Student: What is the target, and where does the binder sit?

Tutor: It is YbaQ, a putative bacterial helix-turn-helix transcriptional regulator. The site is a largely hydrophobic patch of helices and neighbouring loops.

Student: Here is the target: MARLPTHRPPTHPGEILREEFLKPLGMTQRELASRIGVSYPRVNELVQGKRGMTPDTALRLARLFGTTPEFWLQGQLHWDLYHAMHSRKAKAIEKIKPLAVA

And here is the starting nanobody: QVQLQESGGGLVQAGGSLRLSCAVSGISIINYVMYWYRQAPGKQRELVAIIFQNGNAFYADSAKGRFTISRDNTKNTVYLQMDNLKPEDTAVYYCNALTFGGSYWGQGTQVTVSS

The predicted pose of the binder on its target:
Amino acid sequence: MARLPTHRPPTHPGEILREEFLKPLGMTQRELASRIGVSYPRVNELVQGKRGMTPDTALRLARLFGTTPEFWLQGQLHWDLYHAMHSRKAKAIEKIKPLAVA
Amino acid sequence: QVQLQESGGGLVQAGGSLRLSCAVSGISIINYVMYWYRQAPGKQRELVAIIFQNGNAFYADSAKGRFTISRDNTKNTVYLQMDNLKPEDTAVYYCNALTFGGSYWGQGTQVTVSS
């Protein structure tokens, strides 16, 4: 039963791009870079999880593949929220008292 | 709870046709990239077809010209129309909904093509 639980990390958008798009389509990272008009290192760093999914990249991928840009950006959002929630700052965040309702 | 249920498989003679269905509950398929994969005994799972969120389709070389992926958003169902079937198409066929926390998979439906 695959869901987006808080107890395990979501998949990085770069891994989704590599495993669920490039591999099944038989497309190389260099071919992807050429088709979306970005440098090879930009694609490689994204696929390796060293670079985050940005709005510019999400728009380019959505145009190429027929996804929405929101698909990619929601993936990055889930990744970032998960890591923030499990960071050393999490206790400080939990200490913030919710605003009382009058 | 998300569930995918494949159906429509069976035994068919070479040259025949089958239409596979993947009935989905718990999510709306229009919001997901949907895949058909297949796996023959002793072989790795391989891509058959993709339907993207905008409705465009992609087909593996083995499926081009013979198979058609489609969807009915009202019935929340994805289809794979398989024509001119060959013995090498014999496999368990799986549908899959891609997510960033993991993928949802069905149990698969057996397709057997006799010569």

Tutor: Numbering runs sequentially along each chain, with no antibody scheme. Every structure, and every gain, loss or tie, is a computed estimate rather than a measurement.

Student: What does the swap F58G do to the nanobody?

Tutor: Phe58, in CDR2, rests against the target's Leu25. Replacing it is predicted to impair binding, and no reliable pose emerges. Glycine has no side chain, so that hydrophobic contact is probably lost.

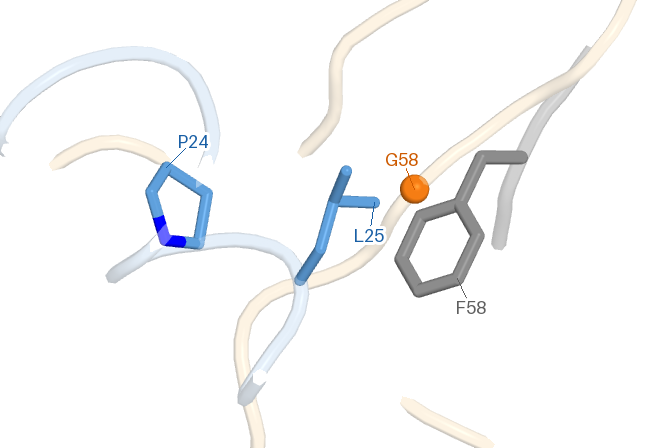
F58G near target Pro24 and Leu25, with the old side chain gray, the new residue orange and the target's residues blue. Dashes in these pictures mark polar contacts in a single prediction; a bond that most other predictions lack is treated as absent in the text.

Student: And Y104N?

Tutor: Tyr104, in CDR3, has no lasting contact with the target. The design scores about level with the start, which remains the running best. Asn104 makes no lasting contact either, though the pose shifts: the binder's Phe100 leaves target Thr11, Pro13 and Ile16 for Gln74 and His78.

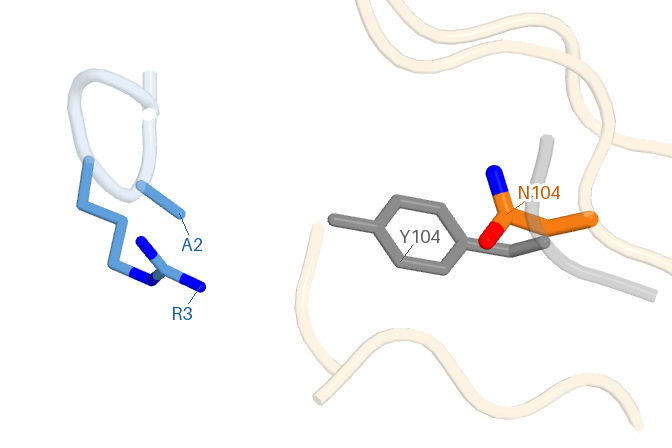
Y104N with target Ala2 and Arg3.

Student: What about Y35L together with S103Y?

Tutor: Tyr35, in CDR1, hydrogen-bonds to the backbone of target Glu20, while Ser103 has no steady partner. The pair scores below the running best, with no dependable pose. Leucine cannot make that bond, but either swap could be responsible.

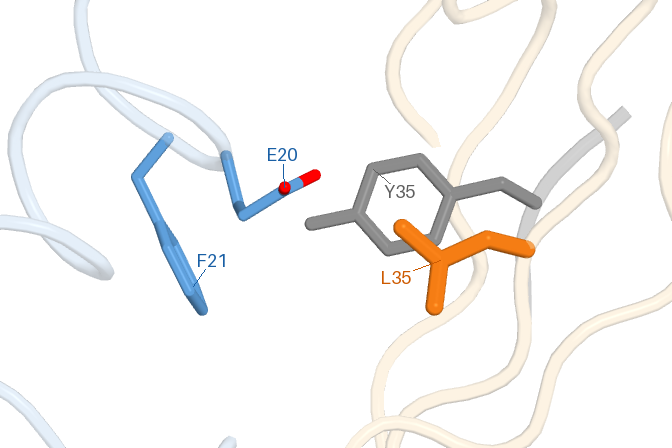
Y35L with target Glu20 and Phe21.

Student: How do L98W and F100Y fare together?

Tutor: Both lie in CDR3. Leu98 nestles among target Ile16, Glu20, Phe21 and Phe71. Phe100 contacts Pro13, Ile16, Phe71, Trp72 and Gly75, and its backbone bonds to Thr11. This design is predicted to impair binding, and its placement is uncertain. Both side chains grow, so crowding is plausible.

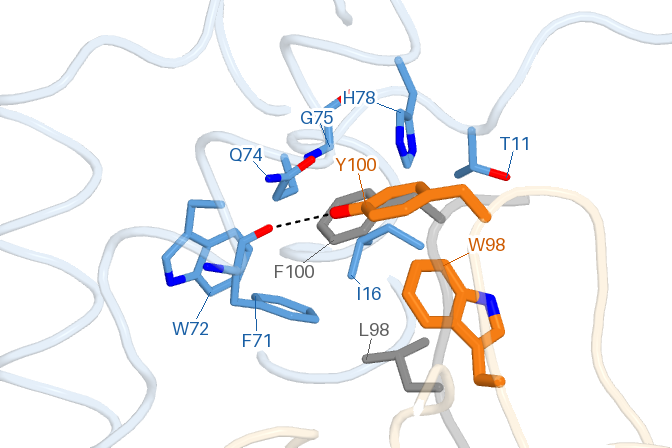
L98W and F100Y with target Thr11, Ile16, Phe71, Trp72 and His78.

Student: What happens with T99G?

Tutor: Thr99 only grazes target Ile16. The swap is predicted to improve binding, and this design becomes the running best. Gly99 just brushes target Phe71, while the binder's Phe100 gains Gln74 and loses its backbone-to-backbone bond with Thr11. Glycine's flexibility may let CDR3 settle differently.

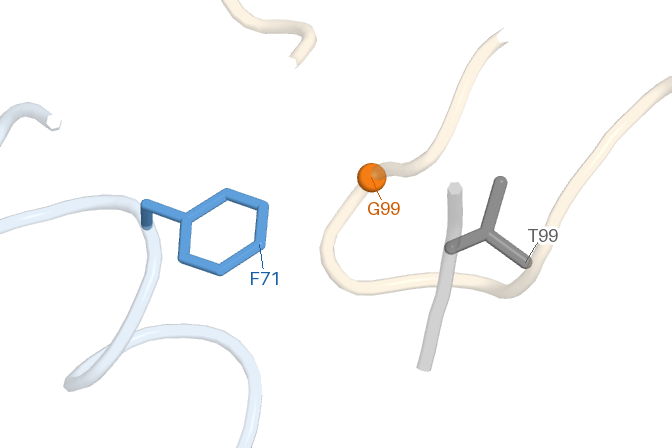
T99G with target Phe71.

Student: With Gly99 in place, what about L98W by itself?

Tutor: Leu98 now touches target Ile16, Glu20 and Phe71. Tryptophan scores far below the running best and yields no trustworthy pose. Its double ring is probably too large for the space between those residues.

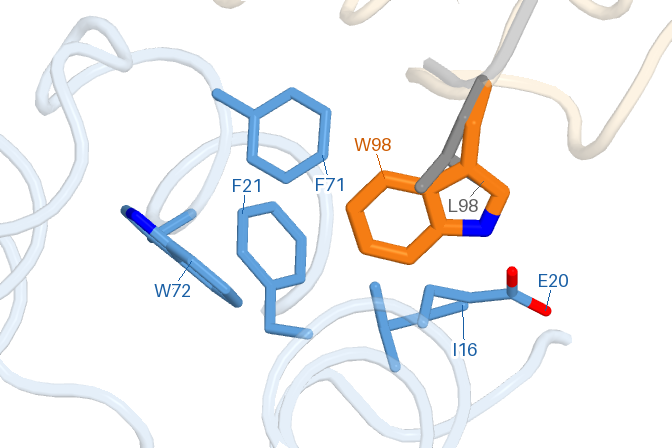
L98W laid onto the earlier design's pose, with target Ile16, Glu20, Phe21, Phe71 and Trp72.

Student: And F52L?

Tutor: Phe52, in CDR2, lies against target Phe21, Phe65 and Gly66. Leucine is predicted to impair binding severely, and the complex has no convincing arrangement. Being hydrophobic seems insufficient here: a broad, flat ring probably suits the target's phenylalanines better.

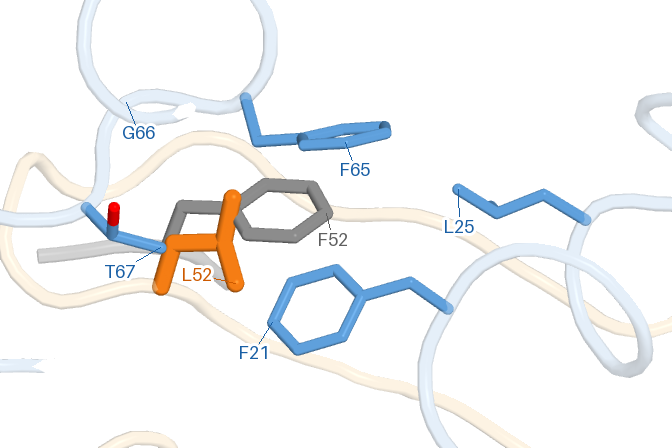
F52L with target Phe21, Leu25, Phe65 and Gly66.

Student: What does F100P do?

Tutor: In the running best, Phe100 leans on target Gln74 and His78. Proline scores above it and is carried forward. Pro100 meets Phe71 and Gln74, and its backbone hydrogen-bonds to His78. Its compact ring restricts the backbone, which may hold the loop in a shape that fits these residues.

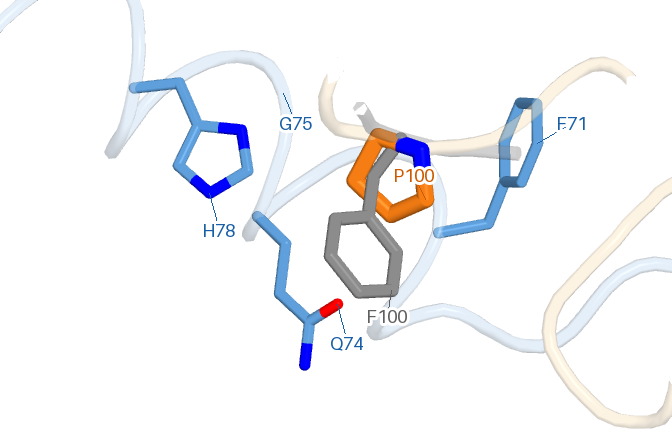
F100P with target Phe71, Gln74, Gly75 and His78.

Student: How about I50P with Y104F?

Tutor: Ile50, in CDR2, lightly brushes target Pro24 and Leu25, and Tyr104 still has no steady contact. Together the swaps score far below the running best, without a credible pose. Proline could disrupt the strand leading into CDR2, though this design cannot separate the two effects.

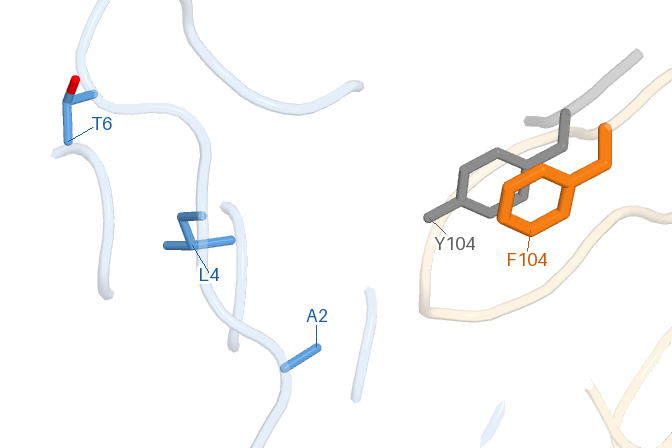
Y104F with target Ala2, Leu4 and Thr6.

Student: What comes of V33N?

Tutor: Val33, in CDR1, sits against target Phe71. A large drop in binding is predicted, and no reliable pose is found. Asparagine is similar in size but polar, and burying its amide against an aromatic ring probably costs hydrogen bonds to water that nothing replaces.

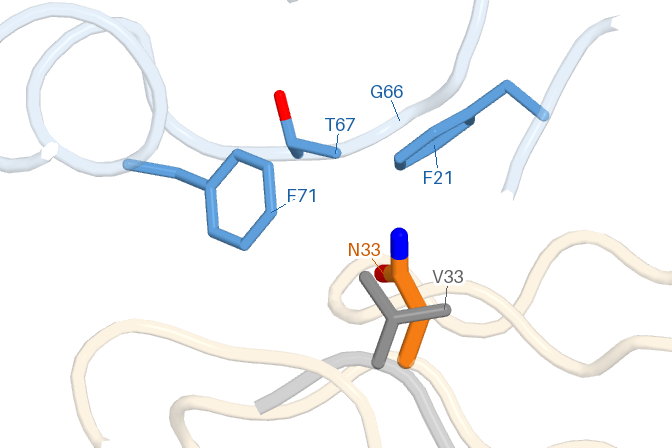
V33N with target Phe21, Gly66, Thr67 and Phe71.

Student: And Y35W?

Tutor: Tyr35 still bonds to the backbone of target Glu20. The design scores far below the running best. Trp35 does contact Glu20 and Pro24, and the binder's Gln53 picks up Phe71, but the hydrogen bond is gone. The added contacts apparently cannot replace a well-placed hydroxyl.

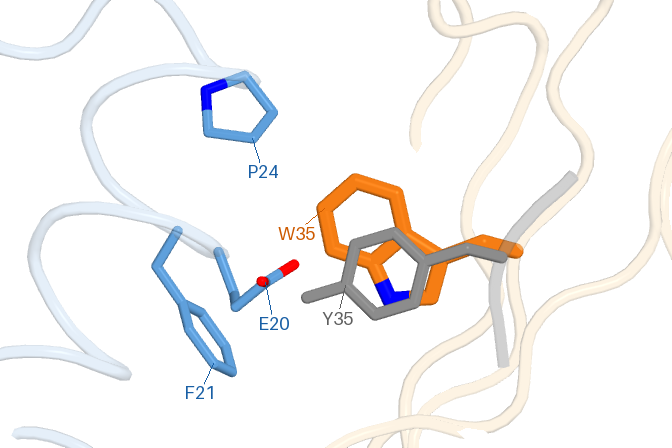
Y35W with target Glu20, Phe21 and Pro24.

Student: What about L98V with Y104G?

Tutor: Leu98 contacts target Ile16, Glu20 and Phe71, whereas Tyr104 holds nothing steadily. The pair is predicted to improve binding and becomes the running best. Val98 keeps Ile16 and Glu20 but gives up Phe71, and Gly104 has no lasting partner. Elsewhere, the binder's Val33 gains target Phe21, and Gly101 forms a backbone-to-backbone bond with target Thr11. Less bulk may let the loop seat better, but neither swap can be credited alone.

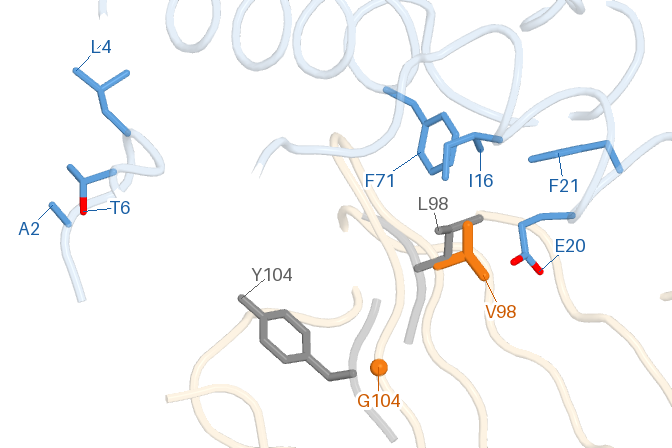
L98V and Y104G with target Ala2, Leu4, Thr6, Ile16, Glu20, Phe21 and Phe71.

Student: How does G101I fare?

Tutor: Gly101 makes that backbone bond to target Thr11. Isoleucine is predicted to leave binding about unchanged, so the running best keeps glycine. Ile101 loses the bond and touches target His78 instead, perhaps a roughly even trade.

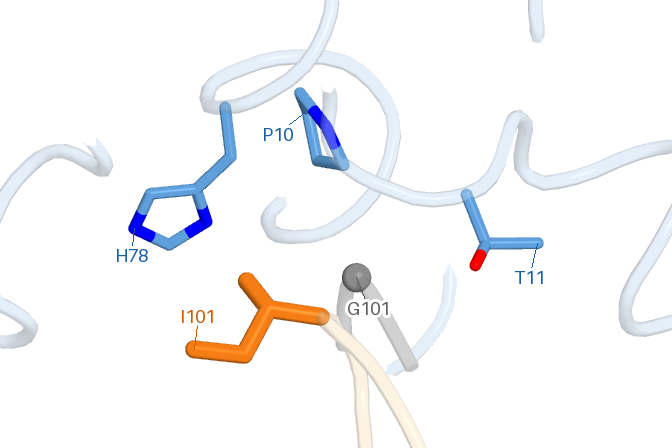
G101I with target Pro10, Thr11 and His78.

Student: And Y35L on its own?

Tutor: Tyr35 both rests on target Glu20 and bonds to its backbone. The swap is predicted to impair binding. Leu35 makes no steady contact, and the binder's Val98 loses Ile16, although Gly101 adds a bond to Thr11. Leucine and tryptophan both lose the Glu20 bond, which suggests that tyrosine's hydroxyl and reach matter.

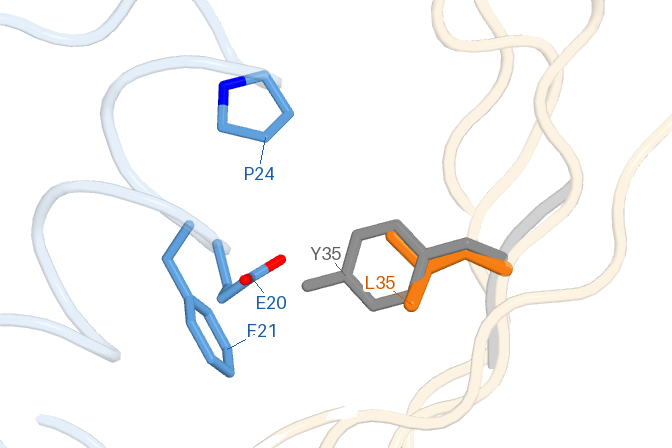
Y35L with target Glu20, Phe21 and Pro24.

Student: What does P100V do?

Tutor: Pro100 sits on target Phe71 and Gln74. Valine scores below the running best. Val100 touches Gln74 and His78, as phenylalanine did, while the binder's Val33 loses Phe21 and Gly101 loses its backbone bond with Thr11. This fits the idea that proline helps by shaping the loop, beyond simply being small.

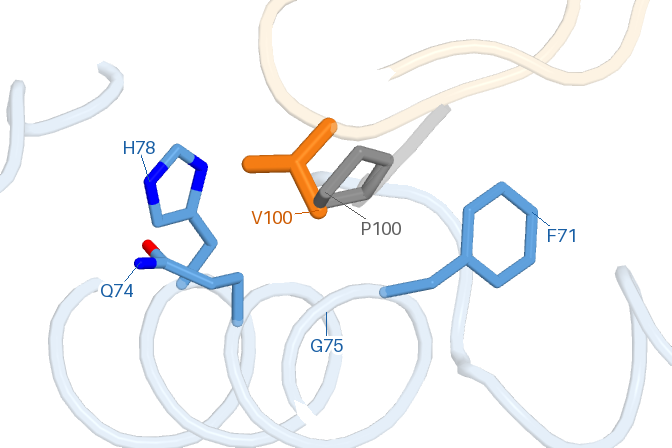
P100V with target Phe71, Gln74, Gly75 and His78.

Student: And G102I?

Tutor: Gly102 only skims target Thr11 and Ile16. The design is predicted to impair binding. Ile102 reaches target Arg3, but other contacts go: Phe52 with Gly66, Pro100 with Phe71, and Gly101's backbone bond with Thr11. A branched side chain probably pushes the loop out of position.

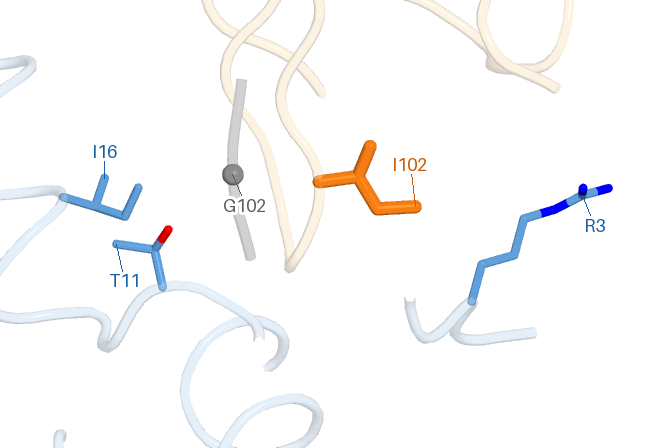
G102I with target Arg3, Thr11 and Ile16.

Student: Which design is best overall?

Tutor: The one carrying L98V, T99G, F100P and Y104G, all in CDR3. It scores far above the start, and its interface is modelled with confidence.

Its sequence is: QVQLQESGGGLVQAGGSLRLSCAVSGISIINYVMYWYRQAPGKQRELVAIIFQNGNAFYADSAKGRFTISRDNTKNTVYLQMDNLKPEDTAVYYCNAVGPGGSGWGQGTQVTVSS

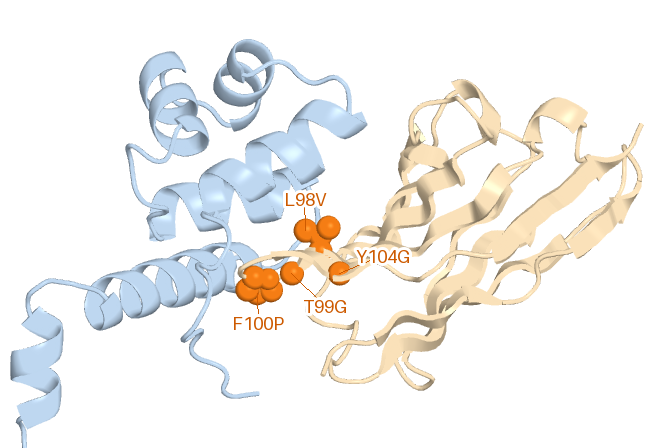
The final complex, with the target pale blue, the binder pale orange and the side chains that differ from the start as orange spheres.

Student: So what does this target want from a binder?

Tutor: The predictions favor hydrophobic cover for the target's exposed patch: an aromatic Phe52 against Phe21 and Phe65, a nonpolar Val33 against Phe21 and Phe71, and Phe58 on Leu25. They also favor Tyr35, whose hydroxyl can reach the backbone of target Glu20. The binder's Leu47 and Ile50 rest on Pro24 and Leu25, while Gln53 and Asn54 bond to the target backbone around Gly66, though no swap isolates their value.

In CDR3 they favor compact residues: a modest hydrophobic side chain at 98 against Ile16 and Glu20, glycine at 99 and 102, and proline at 100 against Phe71 and Gln74. Positions 101 and 104 look more tolerant. They weigh against tryptophan at 35 or 98, a polar amide at 33, branched bulk at 102, and removing the rings at 52 or 58.